# Tuning an antibody Fv against an AraC family regulator

The starting design was an antibody Fv modeled against a mostly helical surface of an AraC family transcriptional regulator from Enterobacteriaceae.

Target sequence, possibly a single domain: SPEAIKNSLAVAFLTKIIYQWICLMHAVGKKDPQRRQIEKLIATLHASLQQRWSVADMAATIPCSEAWLRRLFLRYTGKTPKEYYLNARLDLALSLLKQ

Starting design: VH: EVQLVESGGGLVQPGGSLRLSCAASGFTVDDYVIHWVRQAPGKGLEWVGWIDPYTDETDYADSVKGRFTISADTSKNTAYLQMNSLRAEDTAVYYCARDAGYIDYWGQGTLVTVSS VL: DIQMTQSPSSLSASVGDRVTITCRASQDDSYFFAWYQQKPGKAPKLLIYSTDTLASGVPSRFSGSGSGTDFTLTISSLQPEDFATYYCQQEDERTFTFGQGTKVEIK

The predicted pose of the binder on its target:
Amino acid sequence: SPEAIKNSLAVAFLTKIIYQWICLMHAVGKKDPQRRQIEKLIATLHASLQQRWSVADMAATIPCSEAWLRRLFLRYTGKTPKEYYLNARLDLALSLLKQ
Amino acid sequence: EVQLVESGGGLVQPGGSLRLSCAASGFTVDDYVIHWVRQAPGKGLEWVGWIDPYTDETDYADSVKGRFTISADTSKNTAYLQMNSLRAEDTAVYYCARDAGYIDYWGQGTLVTVSS
Amino acid sequence: DIQMTQSPSSLSASVGDRVTITCRASQDDSYFFAWYQQKPGKAPKLLIYSTDTLASGVPSRFSGSGSGTDFTLTISSLQPEDFATYYCQQEDERTFTFGQGTKVEIK
């Protein structure tokens, strides 16, 4: 069915992103713990992009203040947490539509 | 085109108060932490405090806690430093600076002189 | 409470010299380290962030290194425009600390 194919492709896409994140964490996390924290959160966000995430929810996952989270997201991604999350959801949606 | 412009510096007597402004252009202040950093004449840089204008969260150096207050008005794209109970050792050029994960832009500074 | 000890406080050097400035943090678990240049009457300018990353527009003769508590700014071949005061900076989650500065003067 079209729905089953769509779900299988989404799982494959997410699995690839999670695997790439795990490899990056092992290479980088030993030298930069703050980067590791952000990359772990990013992996969690990508695994549950359909769930609504506030900036407060994101900060609570680490845990840390929203101000610290904003500074770390800007440092390591060039985007605020909100901007990053919205872009990630848009990218996923576009990827699914092209299939 | 990112700019920060401080204003409000001047001469004030000990025990007095003064309010500094940091007007931002080329970016929206509520996306970034804004720092205040001061430099006494002939001396080094001293961090004063920061604000996250999105949450109004702040923190301060111990030397100014209880006397200085940082605030922001996002509708005017401006941060403020309210300085109360001023002392001679508060005499300095006061800078505001944008934090995008690291401090990337500084204003020109405004001189505050605390003298009887 | 993080304290920064920057050395030397001043140095004299000639154009073409290799210059090394060091900072020592009081705590081993510093999260972020940066270097700034300041010329008289001007605001500071970012040189290095994240210990060893050059800020945009900064010449490649500047480099940063370090780990743990010891950090170094190096100018490989000093130029006339490099005579300035240099500051290190580090942070924890809530507070920021600058070193006391190193003035680089012409010999």
């Amino acid at each position: 069915s079209p729905e089953a194919i769509k779900n299988s492709l989404a799982v494959a896409f997410l699995t690839k992103i999670i695997y790439q994140w795990i490899c990056l964490m092992h290479a980088v996390g030993k030298k930069d713990p703050q980067r590791r924290q952000i990359e772990k959160l990013i992996a969690t966000l990508h695994a549950s992009l359909q769930q609504r995430w506030s900036v407060a929810d994101m900060a609570a996952t680490i845990p840390c203040s929203e101000a610290w989270l904003r500074r770390l997201f800007l440092r390591y991604t060039g985007k605020t947490p909100k901007e990053y999350y919205l872009n990630a959801r848009l990218d996923l949606a576009l990827s699914l539509l092209k299939q | 085109e990112v700019q920060l412009v401080e204003s409000g510096g001047g001469l004030v007597q000990p025990g007095g108060s003064l309010r500094l402004s940091c007007a931002a252009s080329g970016f929206t202040v509520d996306d970034y932490v804004i720092h205040w950093v001061r430099q006494a004449p002939g001396k080094g840089l001293e961090w004063v405090g920061w604000i996250d204008p999105y949450t109004d969260e702040t923190d301060y150096a111990d030397s100014v806690k209880g006397r200085f207050t940082i605030s922001a008005d996002t509708s005017k794209n401006t941060a403020y430093l309210q300085m109360n109970s001023l002392r001679a050792e508060d005499t300095a050029v006061y800078y505001c600076a944008r934090d995008a994960g690291y401090i990337d832009y500084w204003g020109q500074g405004t001189l505050v002189t605390v003298s009887s | 409470d993080i304290q920064m000890t920057q050395s030397p406080s001043s140095l004299s050097a000639s154009v073409g010299d290799r210059v090394t400035i060091t900072c020592r943090a009081s705590q081993d678990d510093s999260y972020f380290f940066a270097w700034y240049q300041q010329k008289p009457g001007k605001a500071p300018k970012l040189l290095i962030y994240s210990t060893d990353t050059l800020a945009s527009g900064v010449p490649s003769r500047f480099s940063g290194s370090g780990s743990g508590t010891d950090f170094t700014l190096t100018i490989s071949s000093l130029q006339p425009e490099d005579f300035a005061t240099y500051y290190c900076q580090q942070e924890d989650e809530r507070t920021f600390t600058f070193g006391q500065g190193t003035k680089v003067e012409i010999k």

Numbering is sequential along each chain and follows no antibody scheme. All structures were computed, so every effect on binding is a prediction, not a measurement.

The Fv sat over target arginines R70, R71 and R75. VH D52 formed a salt bridge with R70, VH D99 with R71, and VL E91 with both R71 and R75. Around these charge pairs, VH Y54 lay against R70, VH V33 and VL F96 against R71, and VL F32 against R75, which also hydrogen-bonded to the VH G101 backbone. Other loop residues reached target Q34, E66, A67, W68, L74 and T80.

## Round 1: VH Y54F + VH A100V + VL F96R

This combination ranked worse than the starting design, which remained the current lead. VH F54 still rested on target R70, and VH V100, like the alanine, only grazed target L74 and R75. VL R96, however, replaced an aromatic contact with a positive charge beside target R71. Repulsion is a plausible cause, although that mutation was not tested alone.

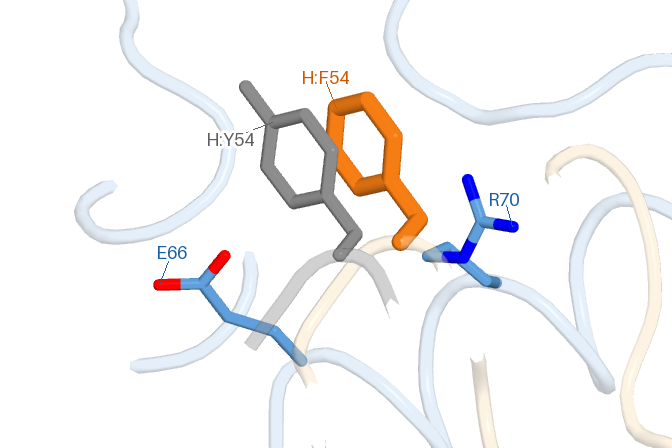
VH Y54F beside target E66 and R70, with the old side chain in gray, the new one in orange and target residues in blue. Dashes in these pictures mark polar contacts in a single prediction; a bond that most other predictions lack is treated as absent in the text.

## Round 2: VH Y54L

VH Y54L was predicted to improve binding and was carried forward. Leucine lay against target R70 just as tyrosine had, so this contact did not require an aromatic ring or a hydroxyl. The contacts do not explain why leucine was preferred.

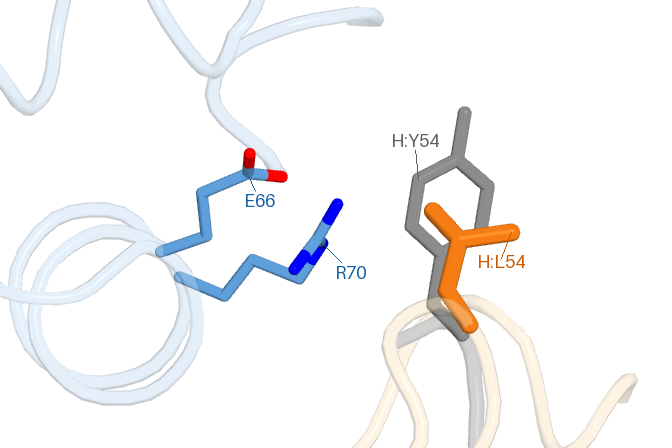
VH Y54L with target E66 and R70.

## Round 3: VH V33E + VH D52Y + VL D92W

These mutations were predicted to be severely damaging and were dropped. VH E33 gained salt bridges to target R70 and R71, while VH Y52 gave up the aspartate's bridge to R70 and lay across target E66, A67 and R70. VL W92 found no lasting partner.

The pose shifted, and VH Y32 lost target L74 while the VH G101 backbone lost its hydrogen bond to target R75. New charge pairs evidently did not make up for the disturbed arrangement.

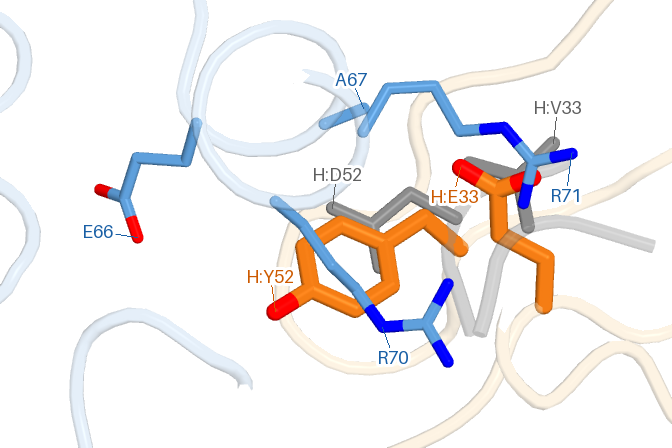
VH D52Y and VH V33E among target E66, A67, R70 and R71.

## Round 4: VH Y32F + VH D52L + VL D92E

Predicted binding was greatly reduced, and the current lead stood. VH L52 touched target A67 and W68 but could not pair with the charge of R70. VH F32 lost the tyrosine's contact with target L74, and VL E92 made no stable contact. The Fv again shifted, losing contacts with target T80 and E66. This round and the previous one both removed VH D52, suggesting that its salt bridge helped set the pose.

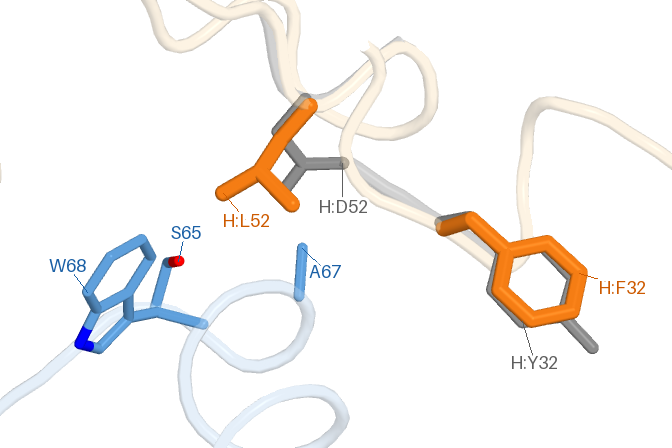
VH D52L and VH Y32F with target S65, A67 and W68, the old binder overlaid on the new pose.

## Round 5: VH L54G + VH G101Y + VL F96Y

This variant ranked far worse and was discarded. It could not be placed reliably on the target, so its contacts are unknown. In the current lead, VH L54 met target R70, VL F96 met target R71, and the VH G101 backbone bonded to target R75. A tyrosine might crowd the close approach that glycine allowed, but the three effects cannot be separated.

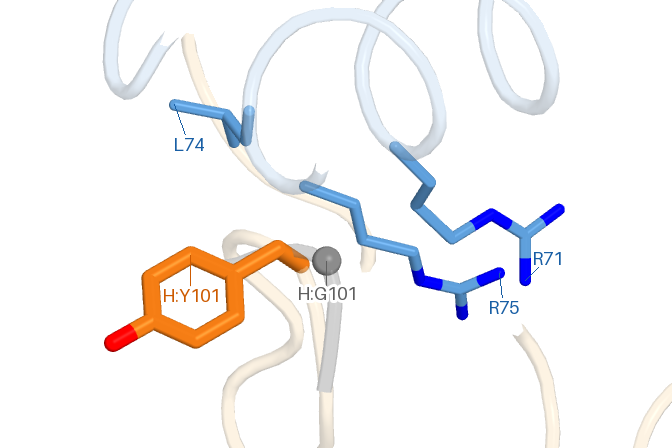
VH G101Y with target R71, L74 and R75.

## Round 6: VH V33W + VL F32Y + VL R94K

This set was expected to enhance affinity, and all three mutations entered the current lead. Where valine had touched only target R71, VH W33 spread across A67, W68 and R71 and hydrogen-bonded to the A67 backbone. Tryptophan suits such a site because it combines a broad ring with an NH donor.

VL Y32 kept the contact with target R75 and added a hydrogen bond to target Q34. VL K94 reached target W68, which the arginine had not steadily done. Some contacts elsewhere disappeared, including that of VH T55 with target E66, and no single mutation can be credited with the net gain.

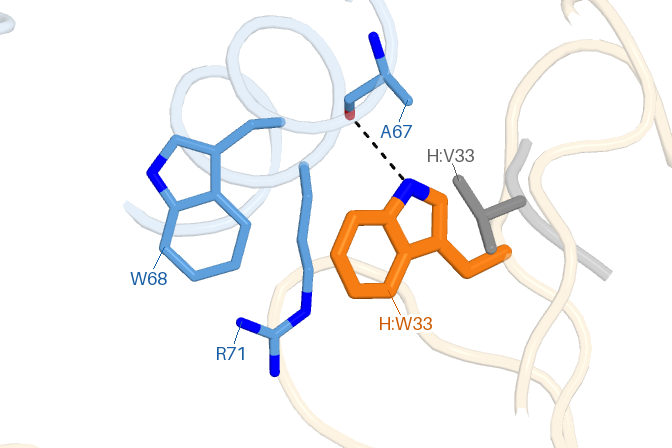
VH V33W beside target A67, W68 and R71.

## Round 7: VH Y32R + VH W33E + VL E91D

The combination was predicted to impair binding sharply and was not kept. VH E33 formed a salt bridge with target R71 but surrendered the tryptophan's contacts with target A67 and W68. VH R32 still touched target L74, and VL D91 still paired with target R71 and R75. The lost tryptophan is therefore the likeliest cause, with charge a poor substitute for its broad surface.

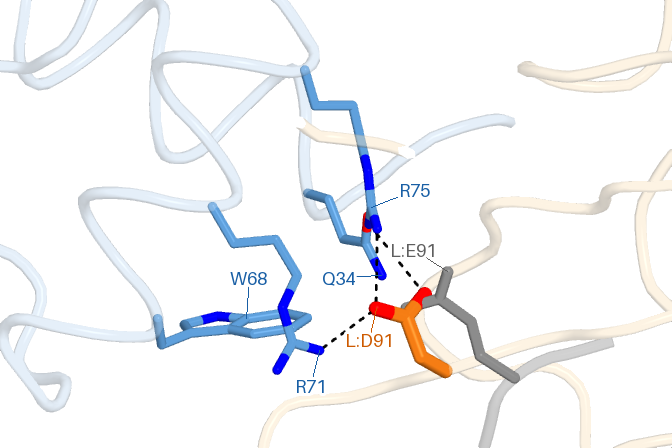
VL E91D with target Q34, W68, R71 and R75.

## Round 8: VH W33D + VH L54D + VH T55S

This variant ranked far below the current lead and was set aside, with no dependable model of its complex. Small acids replaced VH W33, which had covered target A67, W68 and R71, and VH L54, which had lain along target R70. VH T55 had been only marginally involved. Lost nonpolar surface and excess negative charge near VH D52 are possible explanations.

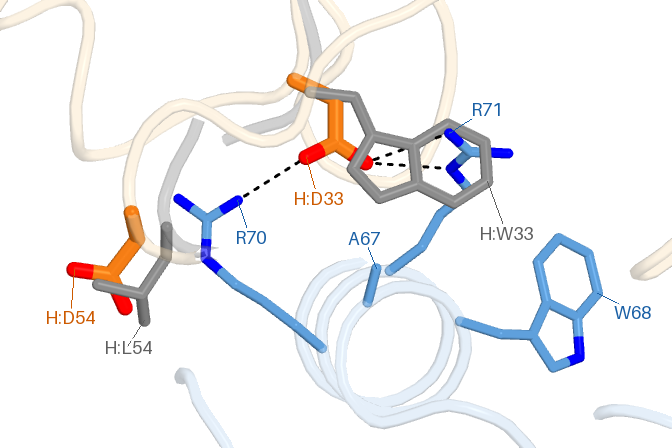
VH W33D and VH L54D with target A67, W68, R70 and R71.

## Round 9: VH L54R

Predicted binding was essentially unchanged by VH L54R, and leucine stayed. Arginine maintained the contact with target R70 despite bringing a like charge close to it. Its long, flexible side chain may have supplied enough contact to offset the repulsion.

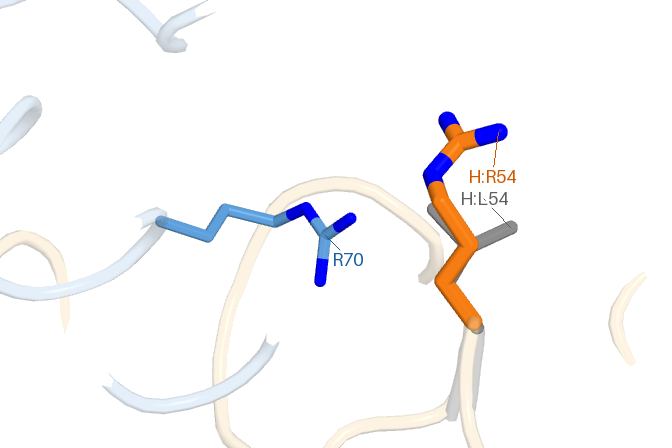
VH L54R next to target R70.

## Round 10: VL E91Q

VL E91Q was expected to reduce affinity greatly and was rejected. Glutamine hydrogen-bonded to target R71 and R75, where glutamate had formed salt bridges. Because the side chains are nearly the same size and nothing else was mutated, the result points to the negative charge itself. A neutral amide can reach both arginines but cannot balance their charge.

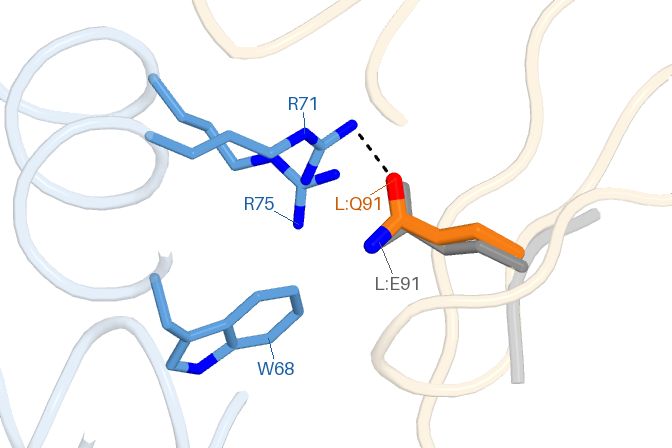
VL E91Q with target W68, R71 and R75.

## Round 11: VH W33L + VH D56G + VL F96A

These mutations were predicted to be highly damaging, leaving the current lead in place. VH L33 still touched target R71 but lost A67 and W68, along with the backbone hydrogen bond. VL A96 no longer reached R71, and VH position 56 had no steady contact before or after. Shrinking two large side chains probably left the target arginine poorly enclosed.

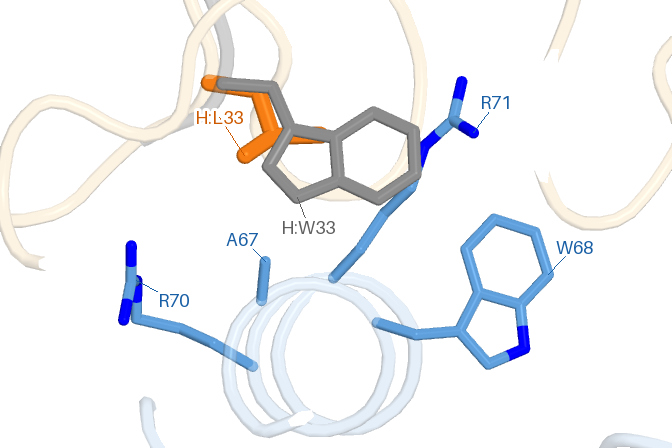
VH W33L among target A67, W68, R70 and R71.

## Round 12: VH V29F + VL F33L + VL D92S

This trio was predicted to be advantageous and was carried into the current lead. None of these positions made a lasting target contact, before or after. Elsewhere, the VH D30 backbone gained a hydrogen bond to target R70, and VH W50 regained target A67. The mutations may have adjusted how the loops sat, but direct contacts do not explain the gain or show which mattered.

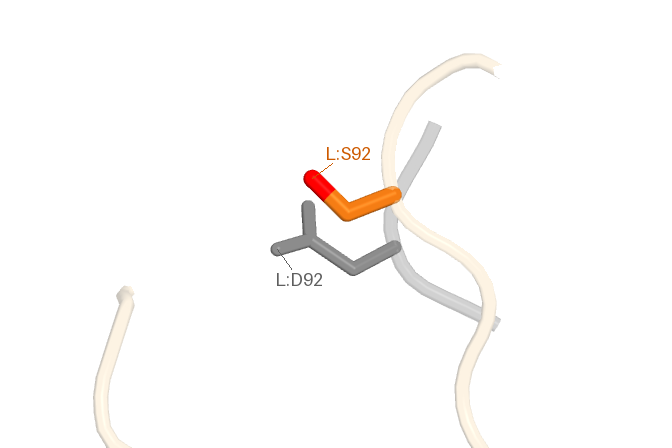
VL D92S, with no target residue near enough to be drawn.

## Round 13: VL E91D

VL E91D was predicted to be tolerated, with no clear gain, so glutamate was retained. The shorter aspartate preserved the salt bridges to target R71 and R75 and added a backbone hydrogen bond to R71. Set beside VL E91Q, this suggests that charge mattered more than length. It also supports attributing the loss in round 7 to the VH mutations.

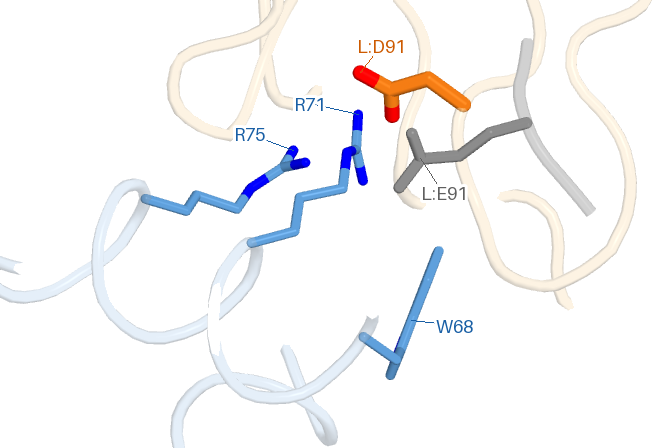
VL E91D beside target W68, R71 and R75.

## Round 14: VH L54R

On the updated lead, VH L54R again ranked about the same and was not adopted. Arginine lay against target R70 as leucine had, with the like charges close together. The VH D30 and VH W50 contacts gained in round 12 disappeared without evident cost, which cautions against using them to explain that earlier improvement.

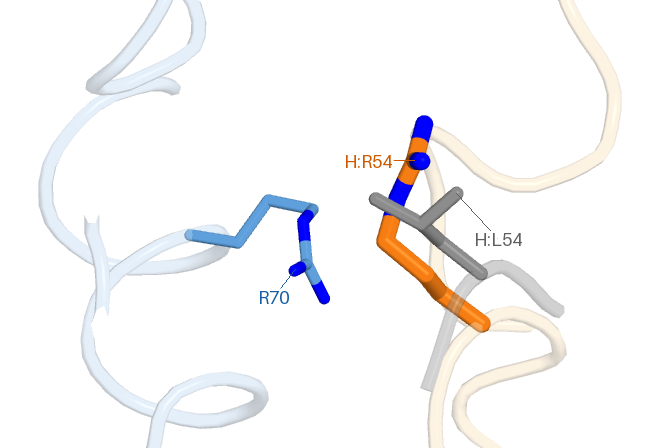
VH L54R with target R70.

## Round 15: VH W33M + VH D52E + VL Y32S

Predicted binding was strongly reduced, and the set was dropped. VH M33 still spanned target A67, W68 and R71 but lacked the hydrogen bond to the A67 backbone. VH E52 kept the salt bridge to target R70.

In the current lead, VL Y32 hydrogen-bonded to target D32, Q34 and Y76 and rested against R75, whereas serine offered only a hydrogen bond to R75. Losing aromatic side chains that supplied both surface and hydrogen bonds probably accounted for much of the decline.

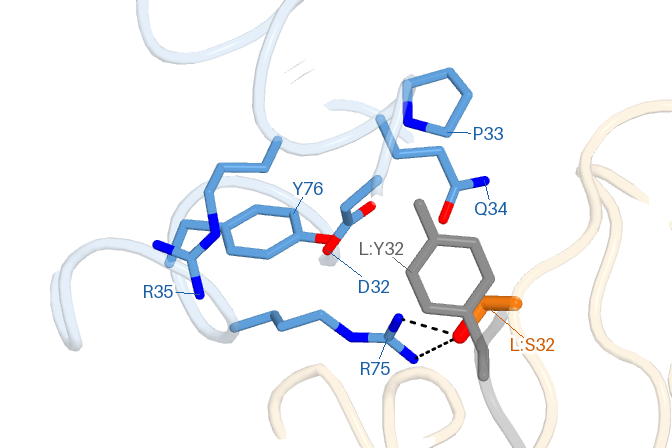
VL Y32S with target D32, P33, Q34, R35, R75 and Y76.

## Round 16: VH D99P + VH Y102L + VL Y32K

This variant ranked far worse and was not retained. No reliable binding pose emerged. Proline removed the VH D99 acid that had paired with target R71 and may have distorted the loop. Lysine replaced the well-connected VL Y32 with a positive charge at a position facing target R75. VH Y102 had only brushed R71, though its mutation may also have contributed.

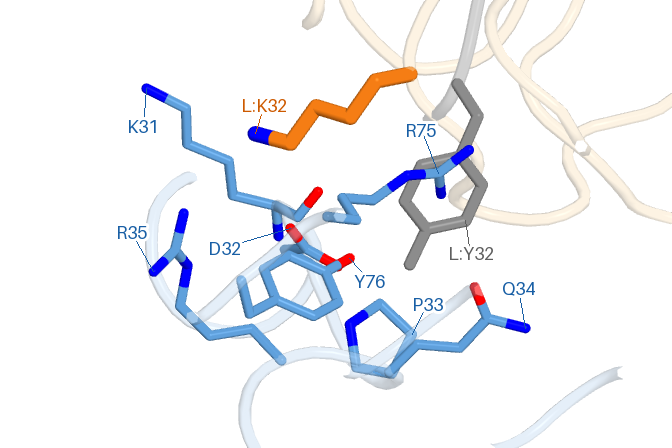
VL Y32K overlaid on the earlier design's pose, with target K31, D32, P33, Q34, R35, R75 and Y76.

## Round 17: VH D99Q + VL E91F + VL F96Y

These mutations were predicted to impair binding severely, and the current lead was kept. Again the complex could not be modeled with confidence. VH D99 and VL E91, the acids paired with target R71, were both neutralized, while VL F96 beside that arginine gained a hydroxyl. Lost charge pairing would fit round 10, although the other changes could have added to it.

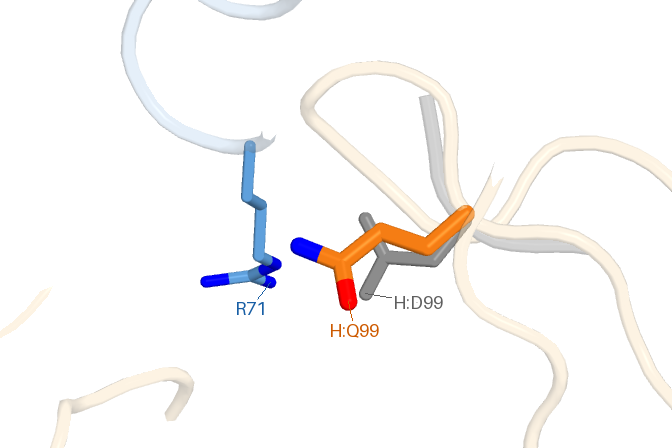
VH D99Q overlaid on the earlier design's pose, with target R71.

## The resulting design

The best design overall came from round 12. It carried VH V29F + V33W + Y54L and VL F32Y + F33L + D92S + R94K, ranked far better than the start, and had a confidently predicted interface.

Final design: VH: EVQLVESGGGLVQPGGSLRLSCAASGFTFDDYWIHWVRQAPGKGLEWVGWIDPLTDETDYADSVKGRFTISADTSKNTAYLQMNSLRAEDTAVYYCARDAGYIDYWGQGTLVTVSS VL: DIQMTQSPSSLSASVGDRVTITCRASQDDSYYLAWYQQKPGKAPKLLIYSTDTLASGVPSRFSGSGSGTDFTLTISSLQPEDFATYYCQQESEKTFTFGQGTKVEIK

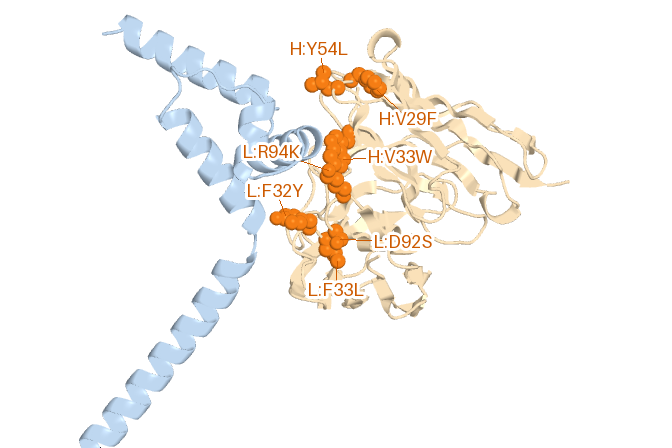
The whole final complex, with the target in pale blue, the binder in pale orange and side chains that differ from the start as orange spheres.

## What this target wants from a binder

The predictions favored acids facing the target's arginines: VH D52 at R70, VH D99 at R71, and VL E91 at R71 and R75. The evidence was cleanest at VL 91, where aspartate served about as well as glutamate and glutamine did far worse. Support for the VH acids came only from combined mutations.

Around these charges, the models favored large aromatic side chains. VH W33 covered target A67, W68 and R71, VL Y32 linked target D32 and Q34 with R75 and Y76, and VL F96 flanked R71. The tryptophan and tyrosine also supplied hydrogen bonds, though none of these positions was tested alone. At VH 54, leucine was preferred to tyrosine, and arginine did about as well as leucine. Positions without steady target contacts also offered a gain when changed together.

The predictions argued against neutralizing the paired acids, shrinking those three aromatics, adding bulk at VH G101, or placing a positive charge at VL 32 or VL 96. Extra negative charge was no general remedy, since every variant with an acid at VH 33 ranked far worse. The favored binder kept its existing salt bridges and surrounded them with broad, close-fitting side chains.